# Substitutions in a nanobody against ThiS

The target is the thiamine biosynthesis protein ThiS: MELIVNGKTRTVADDATITRLLEELQINPLRVAVQLNERIIKRELHESTLLQAGDTLEIITFMAGGSS

Starting nanobody (both chains are numbered sequentially): EVQLVESGGGLVQPGGSLRLSCAASGRTLGPYVMAWYRQAPGKGRELVAGITTSGSANYADSVKGRFTISRDNAKNTLYLQMNSLRPEDTAVYYCAAGSIRVGRITGEFTFVPHYWGQGTLVTVSS

This is the structural model for those sequences.
Amino acid sequence: MELIVNGKTRTVADDATITRLLEELQINPLRVAVQLNERIIKRELHESTLLQAGDTLEIITFMAGGSS
Amino acid sequence: EVQLVESGGGLVQPGGSLRLSCAASGRTLGPYVMAWYRQAPGKGRELVAGITTSGSANYADSVKGRFTISRDNAKNTLYLQMNSLRPEDTAVYYCAAGSIRVGRITGEFTFVPHYWGQGTLVTVSS
């Protein structure tokens, strides 16, 4: 299936969860926040959240020394 | 694969209480969103209560304040405490394990059941 990830179309497995997507992209799940269809999805829900064709994801990397 | 087995159903008088259990085997329940459904005779299956992986619960309006869903991941078991039972609560109660989806347009959360138990009968009658 095709998703939009950080503004770019990507092809992923048809039954992928957020966790599976992060694994396919080789992203450390502890270093990111995930917004799915404009909803922030808590890390504890990544394994139970199914993706579907046309979903829009923003994967936001936490930076050391970020604004505060 | 997850196998789900419900127990705790039976005959109870109006105003009474029952506690349903759903034991899982094959895999741990930890990564799953869990729910209780019920099906009254001649009716469709309806959602009663759901509980997220983090323990946040939601309920159908018809059972709010009377039913409490809970999970014990160490025992691999889901529970439904049913208080103040009424004849309209008579149904076969099913345990379900699954995932959520988030709607592309409205952002609504939808439960997607993957595994079902065989059900346990609850009869509320005087």
């Amino acid at each position: 299936m095709e998703l939009i990830v950080n503004g770019k179309t990507r092809t992923v497995a048809d039954d992928a969860t957020i966790t599976r997507l992060l694994e396919e992209l080789q992203i450390n799940p502890l270093r990111v926040a995930v917004q799915l269809n404009e909803r922030i999805i808590k890390r504890e829900l990544h394994e139970s959240t199914l993706l579907q064709a046309g979903d829009t994801l923003e994967i936001i990397t936490f930076m050391a020394g970020g604004s505060s | 694969e997850v196998q789900l087995v419900e127990s705790g159903g039976g005959l109870v008088q109006p105003g009474g209480s029952l506690r349903l259990s759903c034991a899982a085997s094959g895999r741990t329940l930890g990564p799953y969103v869990m729910a209780w459904y019920r099906q009254a005779p001649g009716k469709g299956r309806e959602l009663v209560a759901g509980i997220t992986t983090s323990g946040s619960a939601n309920y159908a309006d018809s059972v709010k304040g009377r039913f409490t869903i809970s999970r014990d991941n160490a025992k691999n078991t889901l529970y439904l405490q049913m208080n103040s039972l009424r004849p309209e609560d008579t149904a076969v109660y099913y345990c379900a394990a699954g995932s959520i989806r988030v709607g592309r347009i409205t952002g609504e959360f939808t439960f997607v059941p993957h595994y079902w138990g065989q059900g346990t009968l609850v009869t509320v009658s005087s």

All structures and binding effects described here are computed, not measured.

## 1. Val33, Ser99 and Arg104

The first nanobody variant combines Val33→Glu in CDR1 with Ser99→Tyr and Arg104→Gln in CDR3. The starting design, the initial incumbent, has no reliable placement on the target, so its contacts are unknown. This variant is predicted to bind less tightly than the incumbent. Its placement is also uncertain, leaving the decline unexplained.

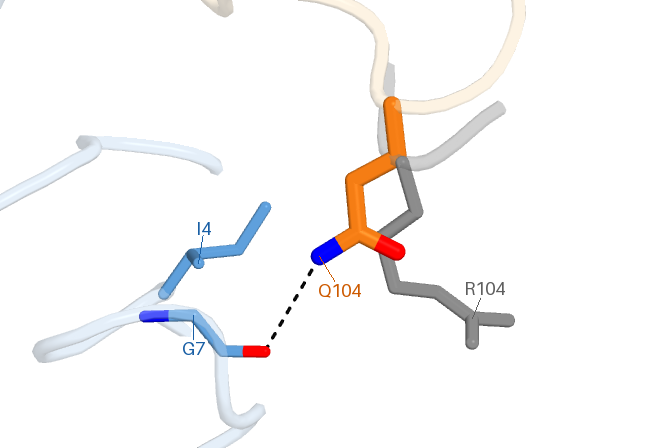
Arg104→Gln with target Ile4 and Gly7, showing the old side chain in gray, the new in orange and target residues in blue. The close-ups each come from a single predicted structure, whose polar contacts are dashed; the discussion ignores those that don't recur across predictions.

## 2. Arg101, Gly103 and Gly107

Arg101→Asp, Gly103→Arg and Gly107→Arg reverse a charge and replace two flexible glycines in CDR3. The prediction is that binding is down. No dependable pose emerges to show why.

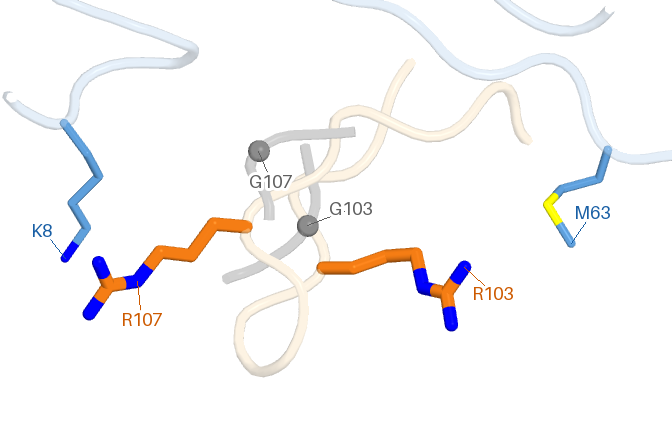
Gly107→Arg and Gly103→Arg with target Lys8 and Met63.

## 3. Ser99, Arg101 and Gly107

Ser99→Ala, Arg101→Ser and Gly107→Ala place small side chains along CDR3. With these substitutions, predicted affinity falls. The binding mode remains unresolved, and the starting design stays the incumbent.

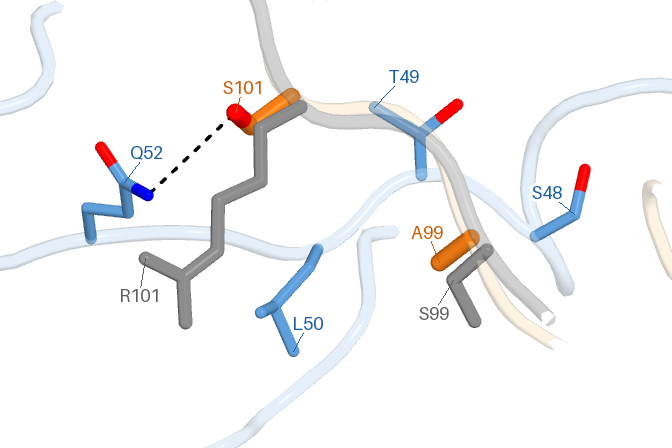
Arg101→Ser and Ser99→Ala with target Ser48, Thr49, Leu50 and Gln52.

## 4. Tyr32, Thr53, Asn58 and Ser99

This variant carries Tyr32→Ile in CDR1, Thr53→Ser and Asn58→Lys in CDR2, and Ser99→Phe in CDR3. Against the starting design, it wins on predicted affinity and becomes the incumbent.

A defined pose appears, with Phe99 lying against target Thr17, Ser48 and Leu50. Binder Ser53 grazes target Glu44, while Ile32 and Lys58 make no persistent contact. Nonpolar packing by the new ring plausibly anchors CDR3, although its contribution is not isolated.

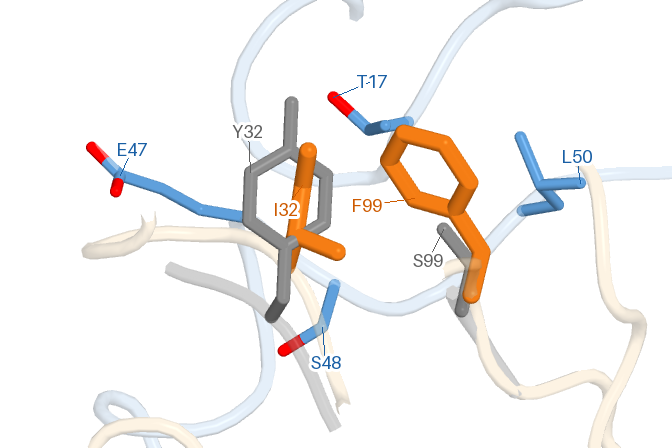
Ser99→Phe and Tyr32→Ile with target Thr17, Glu47, Ser48 and Leu50.

## 5. Phe99, Arg101 and Val102

Phe99→Asn, Arg101→Gln and Val102→Tyr alter that ring and nearby CDR3 residues. In the incumbent, Arg101 hydrogen-bonds to target Gln52, and Val102 rests against target Leu36 and Arg39, with a backbone hydrogen bond to target Asn37. This variant is expected to bind far less tightly than the incumbent. It has no reliable pose, possibly because asparagine cannot replace the ring's packing and tyrosine crowds the valine site.

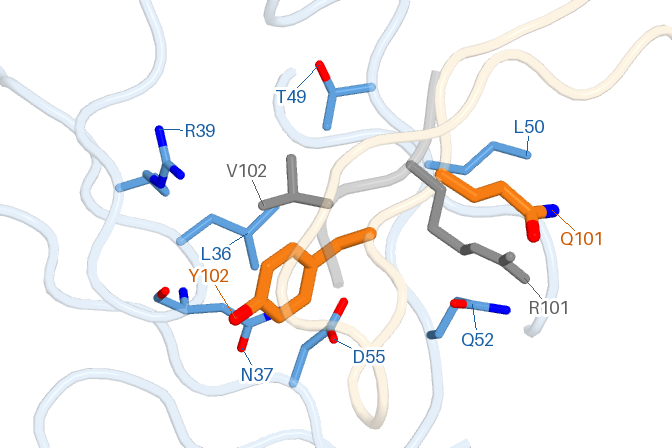
Val102→Tyr and Arg101→Gln with target Leu36, Asn37, Arg39 and Gln52.

## 6. Phe99, Arg101 and Phe109

Phe99→Leu, Arg101→Leu and Phe109→Leu replace CDR3 residues whose target partners include Leu50, Gln52 and Ile41, respectively. The computed call is that binding is down.

Leu99 keeps target Ser48 and Leu50 but misses Thr17. Leu101 touches target Leu50 and Gln52 without the hydrogen bond, and Leu109 meets target Arg39. Binder Ile100 shifts its packing from target Thr49 to Ser48. Leucines appear to sustain the pose while supplying less packing surface and no side-chain hydrogen bonding.

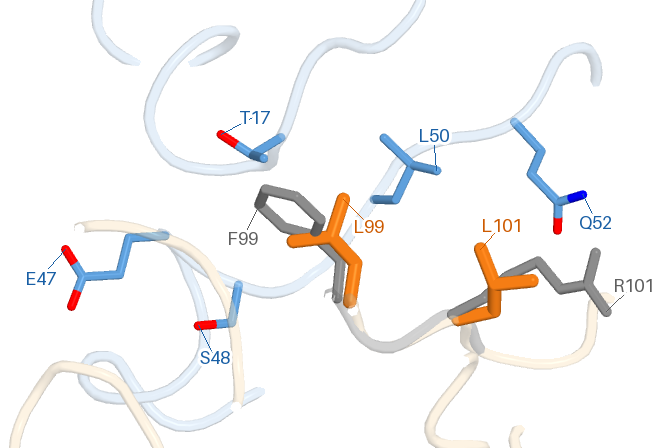
Phe99→Leu and Arg101→Leu with target Thr17, Ser48, Leu50 and Gln52.

## 7. Arg101, Val102 and Thr106

Arg101→Asn shortens the partner of target Gln52, Val102→Thr adds a hydroxyl beside target Leu36, and Thr106→Asp changes a residue that brushes target Arg39. With these substitutions, modelled affinity falls sharply. New contacts cannot be assigned, but threonine resembles valine in shape, so burying its hydroxyl may be part of the cost.

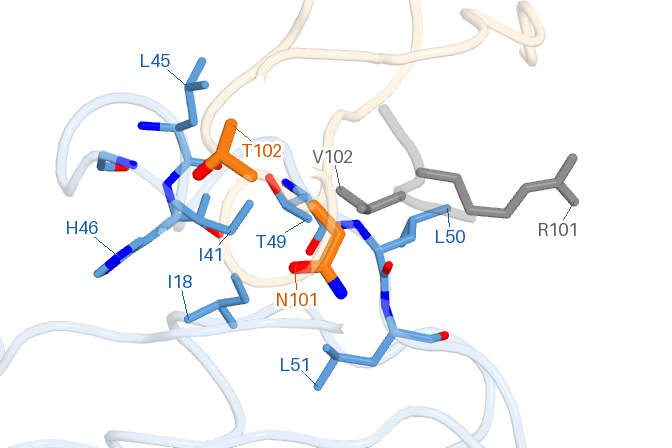
Val102→Thr and Arg101→Asn overlaid on the incumbent's pose, with target Ile41, Leu45, Thr49 and Leu50.

## 8. Ser54, Arg104 and Gly107

The substitutions are Ser54→Asn in CDR2, with Arg104→Asn and Gly107→Asp in CDR3. Ser54 hydrogen-bonds to target Glu44, and the Gly107 backbone to target Arg39. Arg104 lies along target loop residues Asn37, Gly54 and Asp55 and bonds to the backbone of target Ala53.

Against the incumbent, the variant loses heavily on predicted affinity. No pose is resolved. The shorter residue at 104 may give up packing, and aspartate may disfavor a backbone shape that glycine permits.

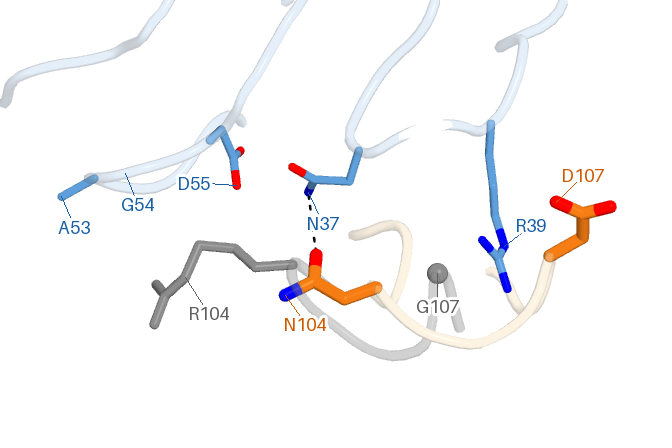
Arg104→Asn and Gly107→Asp with target Asn37, Arg39, Ala53, Gly54 and Asp55.

## 9. Ser54, Glu108 and Phe109

Ser54→Lys and Phe109→Met replace the partners of target Glu44 and Ile41, while Glu108→Arg reverses a CDR3 charge with no lasting contact. This variant is predicted to bind more tightly than the incumbent, which it replaces.

Lys54 skims target Glu44 and Glu47, Met109 settles against target Arg39, and Ser53 gains a hydrogen bond to target Glu47. Binder Arg108 stays unengaged, while Phe99 and Ile100 lose their packing with target Thr17 and Thr49, respectively. Added positive charge may suit the target's nearby glutamates, but no single substitution can be credited.

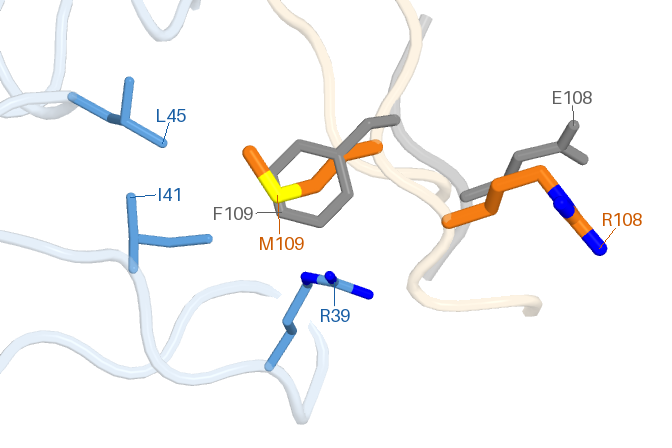
Phe109→Met and Glu108→Arg with target Arg39, Ile41 and Leu45.

## 10. Gly30, Val33 and Phe99

In CDR1, Gly30→Asn changes a residue without stable contacts, and Val33→Thr one that just reaches target Ser48. Phe99→Gly removes the ring covering target Ser48 and Leu50. The prediction is that binding is far down. The pose becomes uncertain, and loss of the ring is a likely contributor, as in variant 5.

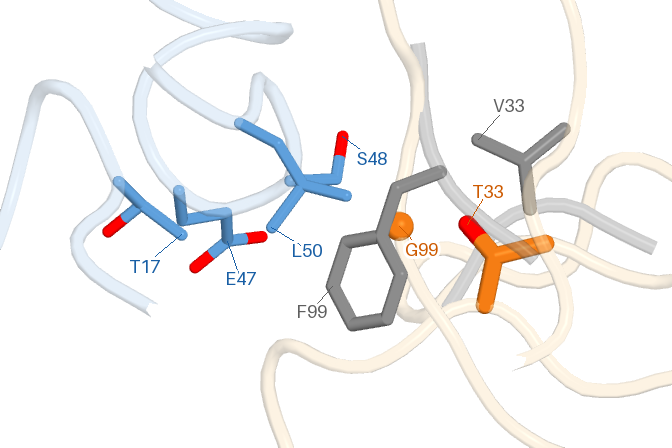
Phe99→Gly and Val33→Thr with target Thr17, Glu47, Ser48 and Leu50.

## 11. Val33, Arg101 and Arg104

Val33→Thr now accompanies Arg101→Tyr and Arg104→Glu, which replace the arginines touching target Gln52 and target Asn37, Gly54 and Asp55, respectively. With this set, expected affinity drops steeply. No trustworthy pose remains, though repulsion between the new glutamate and target Asp55 is one plausible cause.

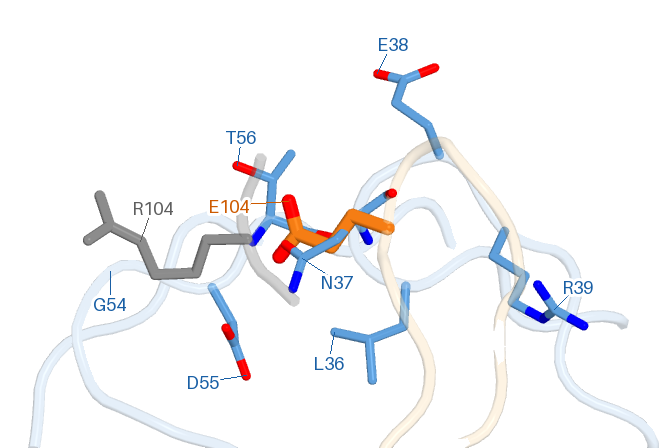
Arg104→Glu with target Asn37, Glu38, Gly54 and Asp55.

## 12. Ser53, Phe99 and Arg101

Ser53→His replaces the hydrogen-bond partner of target Glu47, while Phe99→Leu and Arg101→Lys alter the packing against target Ser48, Leu50 and Gln52. Against the incumbent, the variant loses on computed affinity.

His53 has no consistent contact, whereas Leu99 retains target Ser48 and Leu50, and Lys101 reaches target Leu50 and Gln52. The missing hydrogen bond or the smaller surface at binder position 99 could account for the decline.

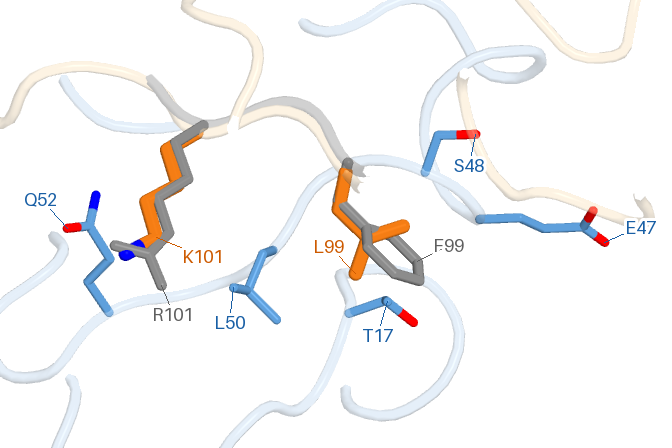
Phe99→Leu and Arg101→Lys with target Ser48, Leu50 and Gln52.

## 13. Thr28, Gly30 and Gly98

Thr28→Asp and Gly30→Asn in CDR1, with Gly98→Ile in CDR3, replace residues lacking persistent target contacts. This variant is predicted to bind far more tightly than the incumbent, and takes its place.

Asp28 forms a salt bridge with target Arg20, and binder Arg27 gains one with target Glu23. The pair complements these helical target residues, although each member also sits near a like charge. Asn30 packs against target Glu47 and makes a backbone hydrogen bond to target Ser48, taking over both roles from binder Pro31. Ile100 gains packing with target Leu45, while Ser53 loses its bond to target Glu47.

The salt bridges probably help by extending the interface. Ile98 makes no steady contact but could shape CDR3. Gly30→Asn also occurs in variant 10, so it does not guarantee a gain.

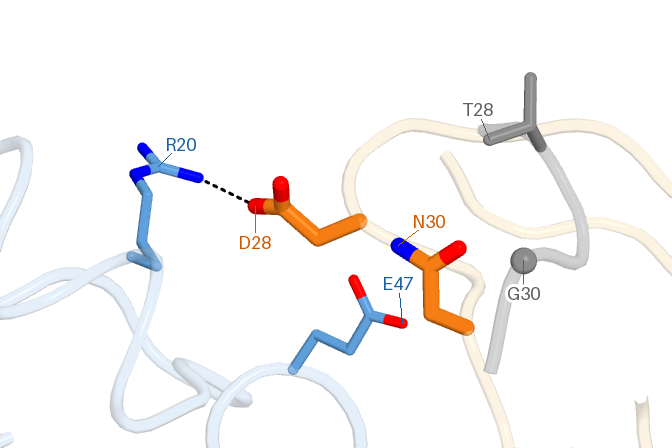
Thr28→Asp and Gly30→Asn with target Arg20 and Glu47.

## 14. Arg27, Arg101 and Gly107

Arg27→Thr replaces the salt-bridge partner of target Glu23. Arg101→His changes a side chain lying across target Leu50 and Gln52, and Gly107→Asn a residue whose backbone bonds to target Arg39. The modelled call is that binding is sharply down. Without a dependable pose, the lost charge pair cannot be distinguished from disruption of CDR3 as the cause.

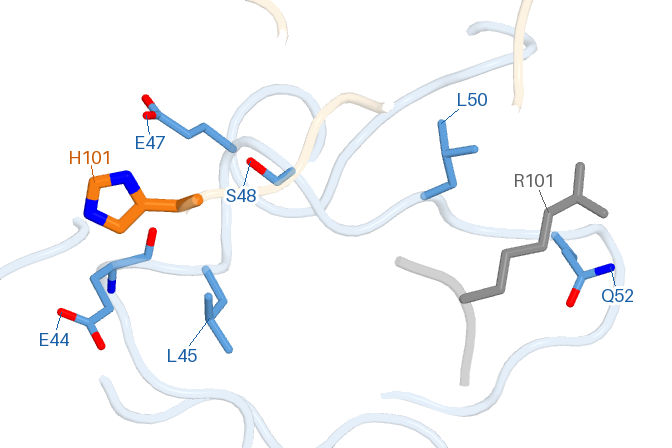
Arg101→His with target Ser48, Leu50 and Gln52.

## 15. Asn30, Ile100, Arg101 and Arg104

Asn30→Gln lengthens the residue at target Glu47, while Ile100→Tyr, Arg101→Tyr and Arg104→Leu remodel CDR3. Ile100 touches target Leu45 and Thr49 and pairs backbone to backbone with target Ser48 and Leu50. The arginines cover the target loop around Gln52 and Asp55.

With these substitutions, predicted affinity falls greatly. The placement is unresolved, perhaps because adjacent tyrosines obstruct the close approach that backbone pairing requires.

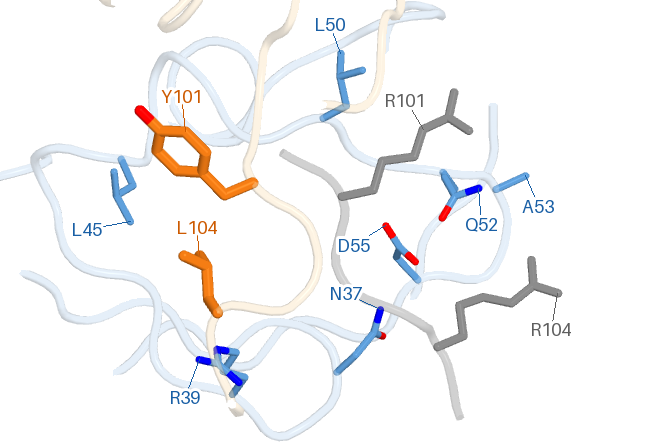
Arg104→Leu and Arg101→Tyr with target Asn37, Leu50, Gln52 and Asp55.

## 16. Ile100, Arg104 and Met109

Ile100→Leu moves a side-chain branch beside target Leu45 and Thr49. Arg104→Asn shortens the residue along target Asn37, Gly54 and Asp55, and Met109→Ile changes a partner of target Arg39. Against the incumbent, the variant loses on expected affinity.

Binder Leu100 and Ile109 preserve their predecessors' contacts. Asn104 hydrogen-bonds to the backbone of target Ala53 but lacks arginine's packing, a likely source of the decline. The surviving pose suggests that Arg104→Asn alone does not explain variant 8.

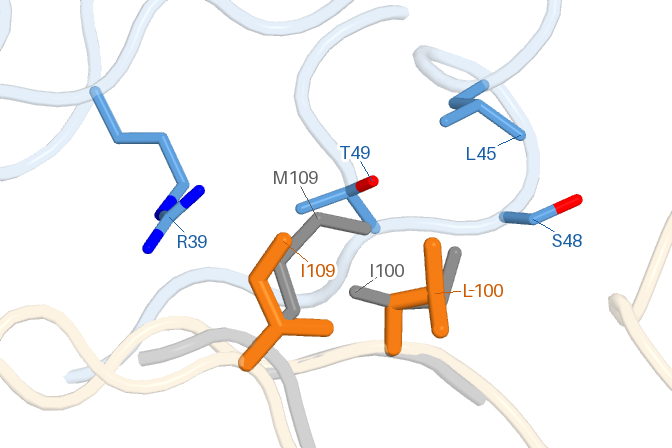
Ile100→Leu and Met109→Ile with target Arg39, Leu45, Ser48 and Thr49.

## What the predictions favor

Variant 13 is the best design overall and is predicted to bind far more tightly than the start. It carries Thr28→Asp, Gly30→Asn, Tyr32→Ile, Thr53→Ser, Ser54→Lys, Asn58→Lys, Gly98→Ile, Ser99→Phe, Glu108→Arg and Phe109→Met.

Final sequence: EVQLVESGGGLVQPGGSLRLSCAASGRDLNPIVMAWYRQAPGKGRELVAGITSKGSAKYADSVKGRFTISRDNAKNTLYLQMNSLRPEDTAVYYCAAIFIRVGRITGRMTFVPHYWGQGTLVTVSS

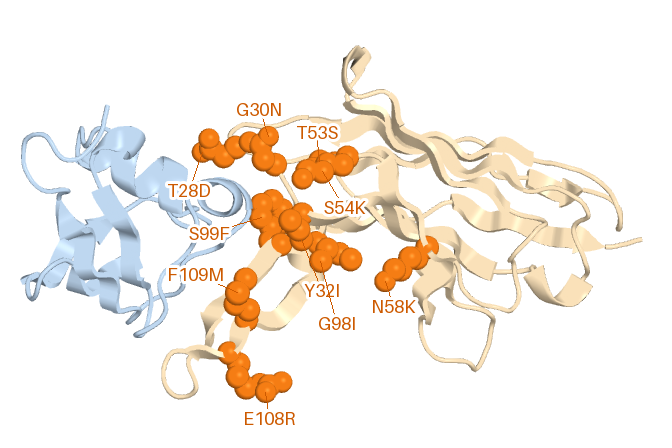
The final complex, with the target pale blue, the binder pale orange and substituted side chains as orange spheres.

CDR3 carries most of the modelled interface. The predictions favor Phe99 against target Ser48 and Leu50, an aliphatic residue at 100 paired with the target backbone, and compact, nonpolar Val102 against target Leu36. They also favor long arginines at 101 and 104 along the target loops. Binder Gly107 and Met109 engage target Arg39, while binder His114 hydrogen-bonds to target Asp15 and touches target Leu50. In CDR1, the preferred arrangement sets Arg27 and Asp28 opposite target Glu23 and Arg20, with Asn30 at target Glu47 and Ser48.

On the binder, the predictions disfavor small or polar residues at 99, aromatics at 100 to 102, shorter or acidic residues at 104, and replacement of Gly107. Because every variant combines substitutions, these preferences remain inferences.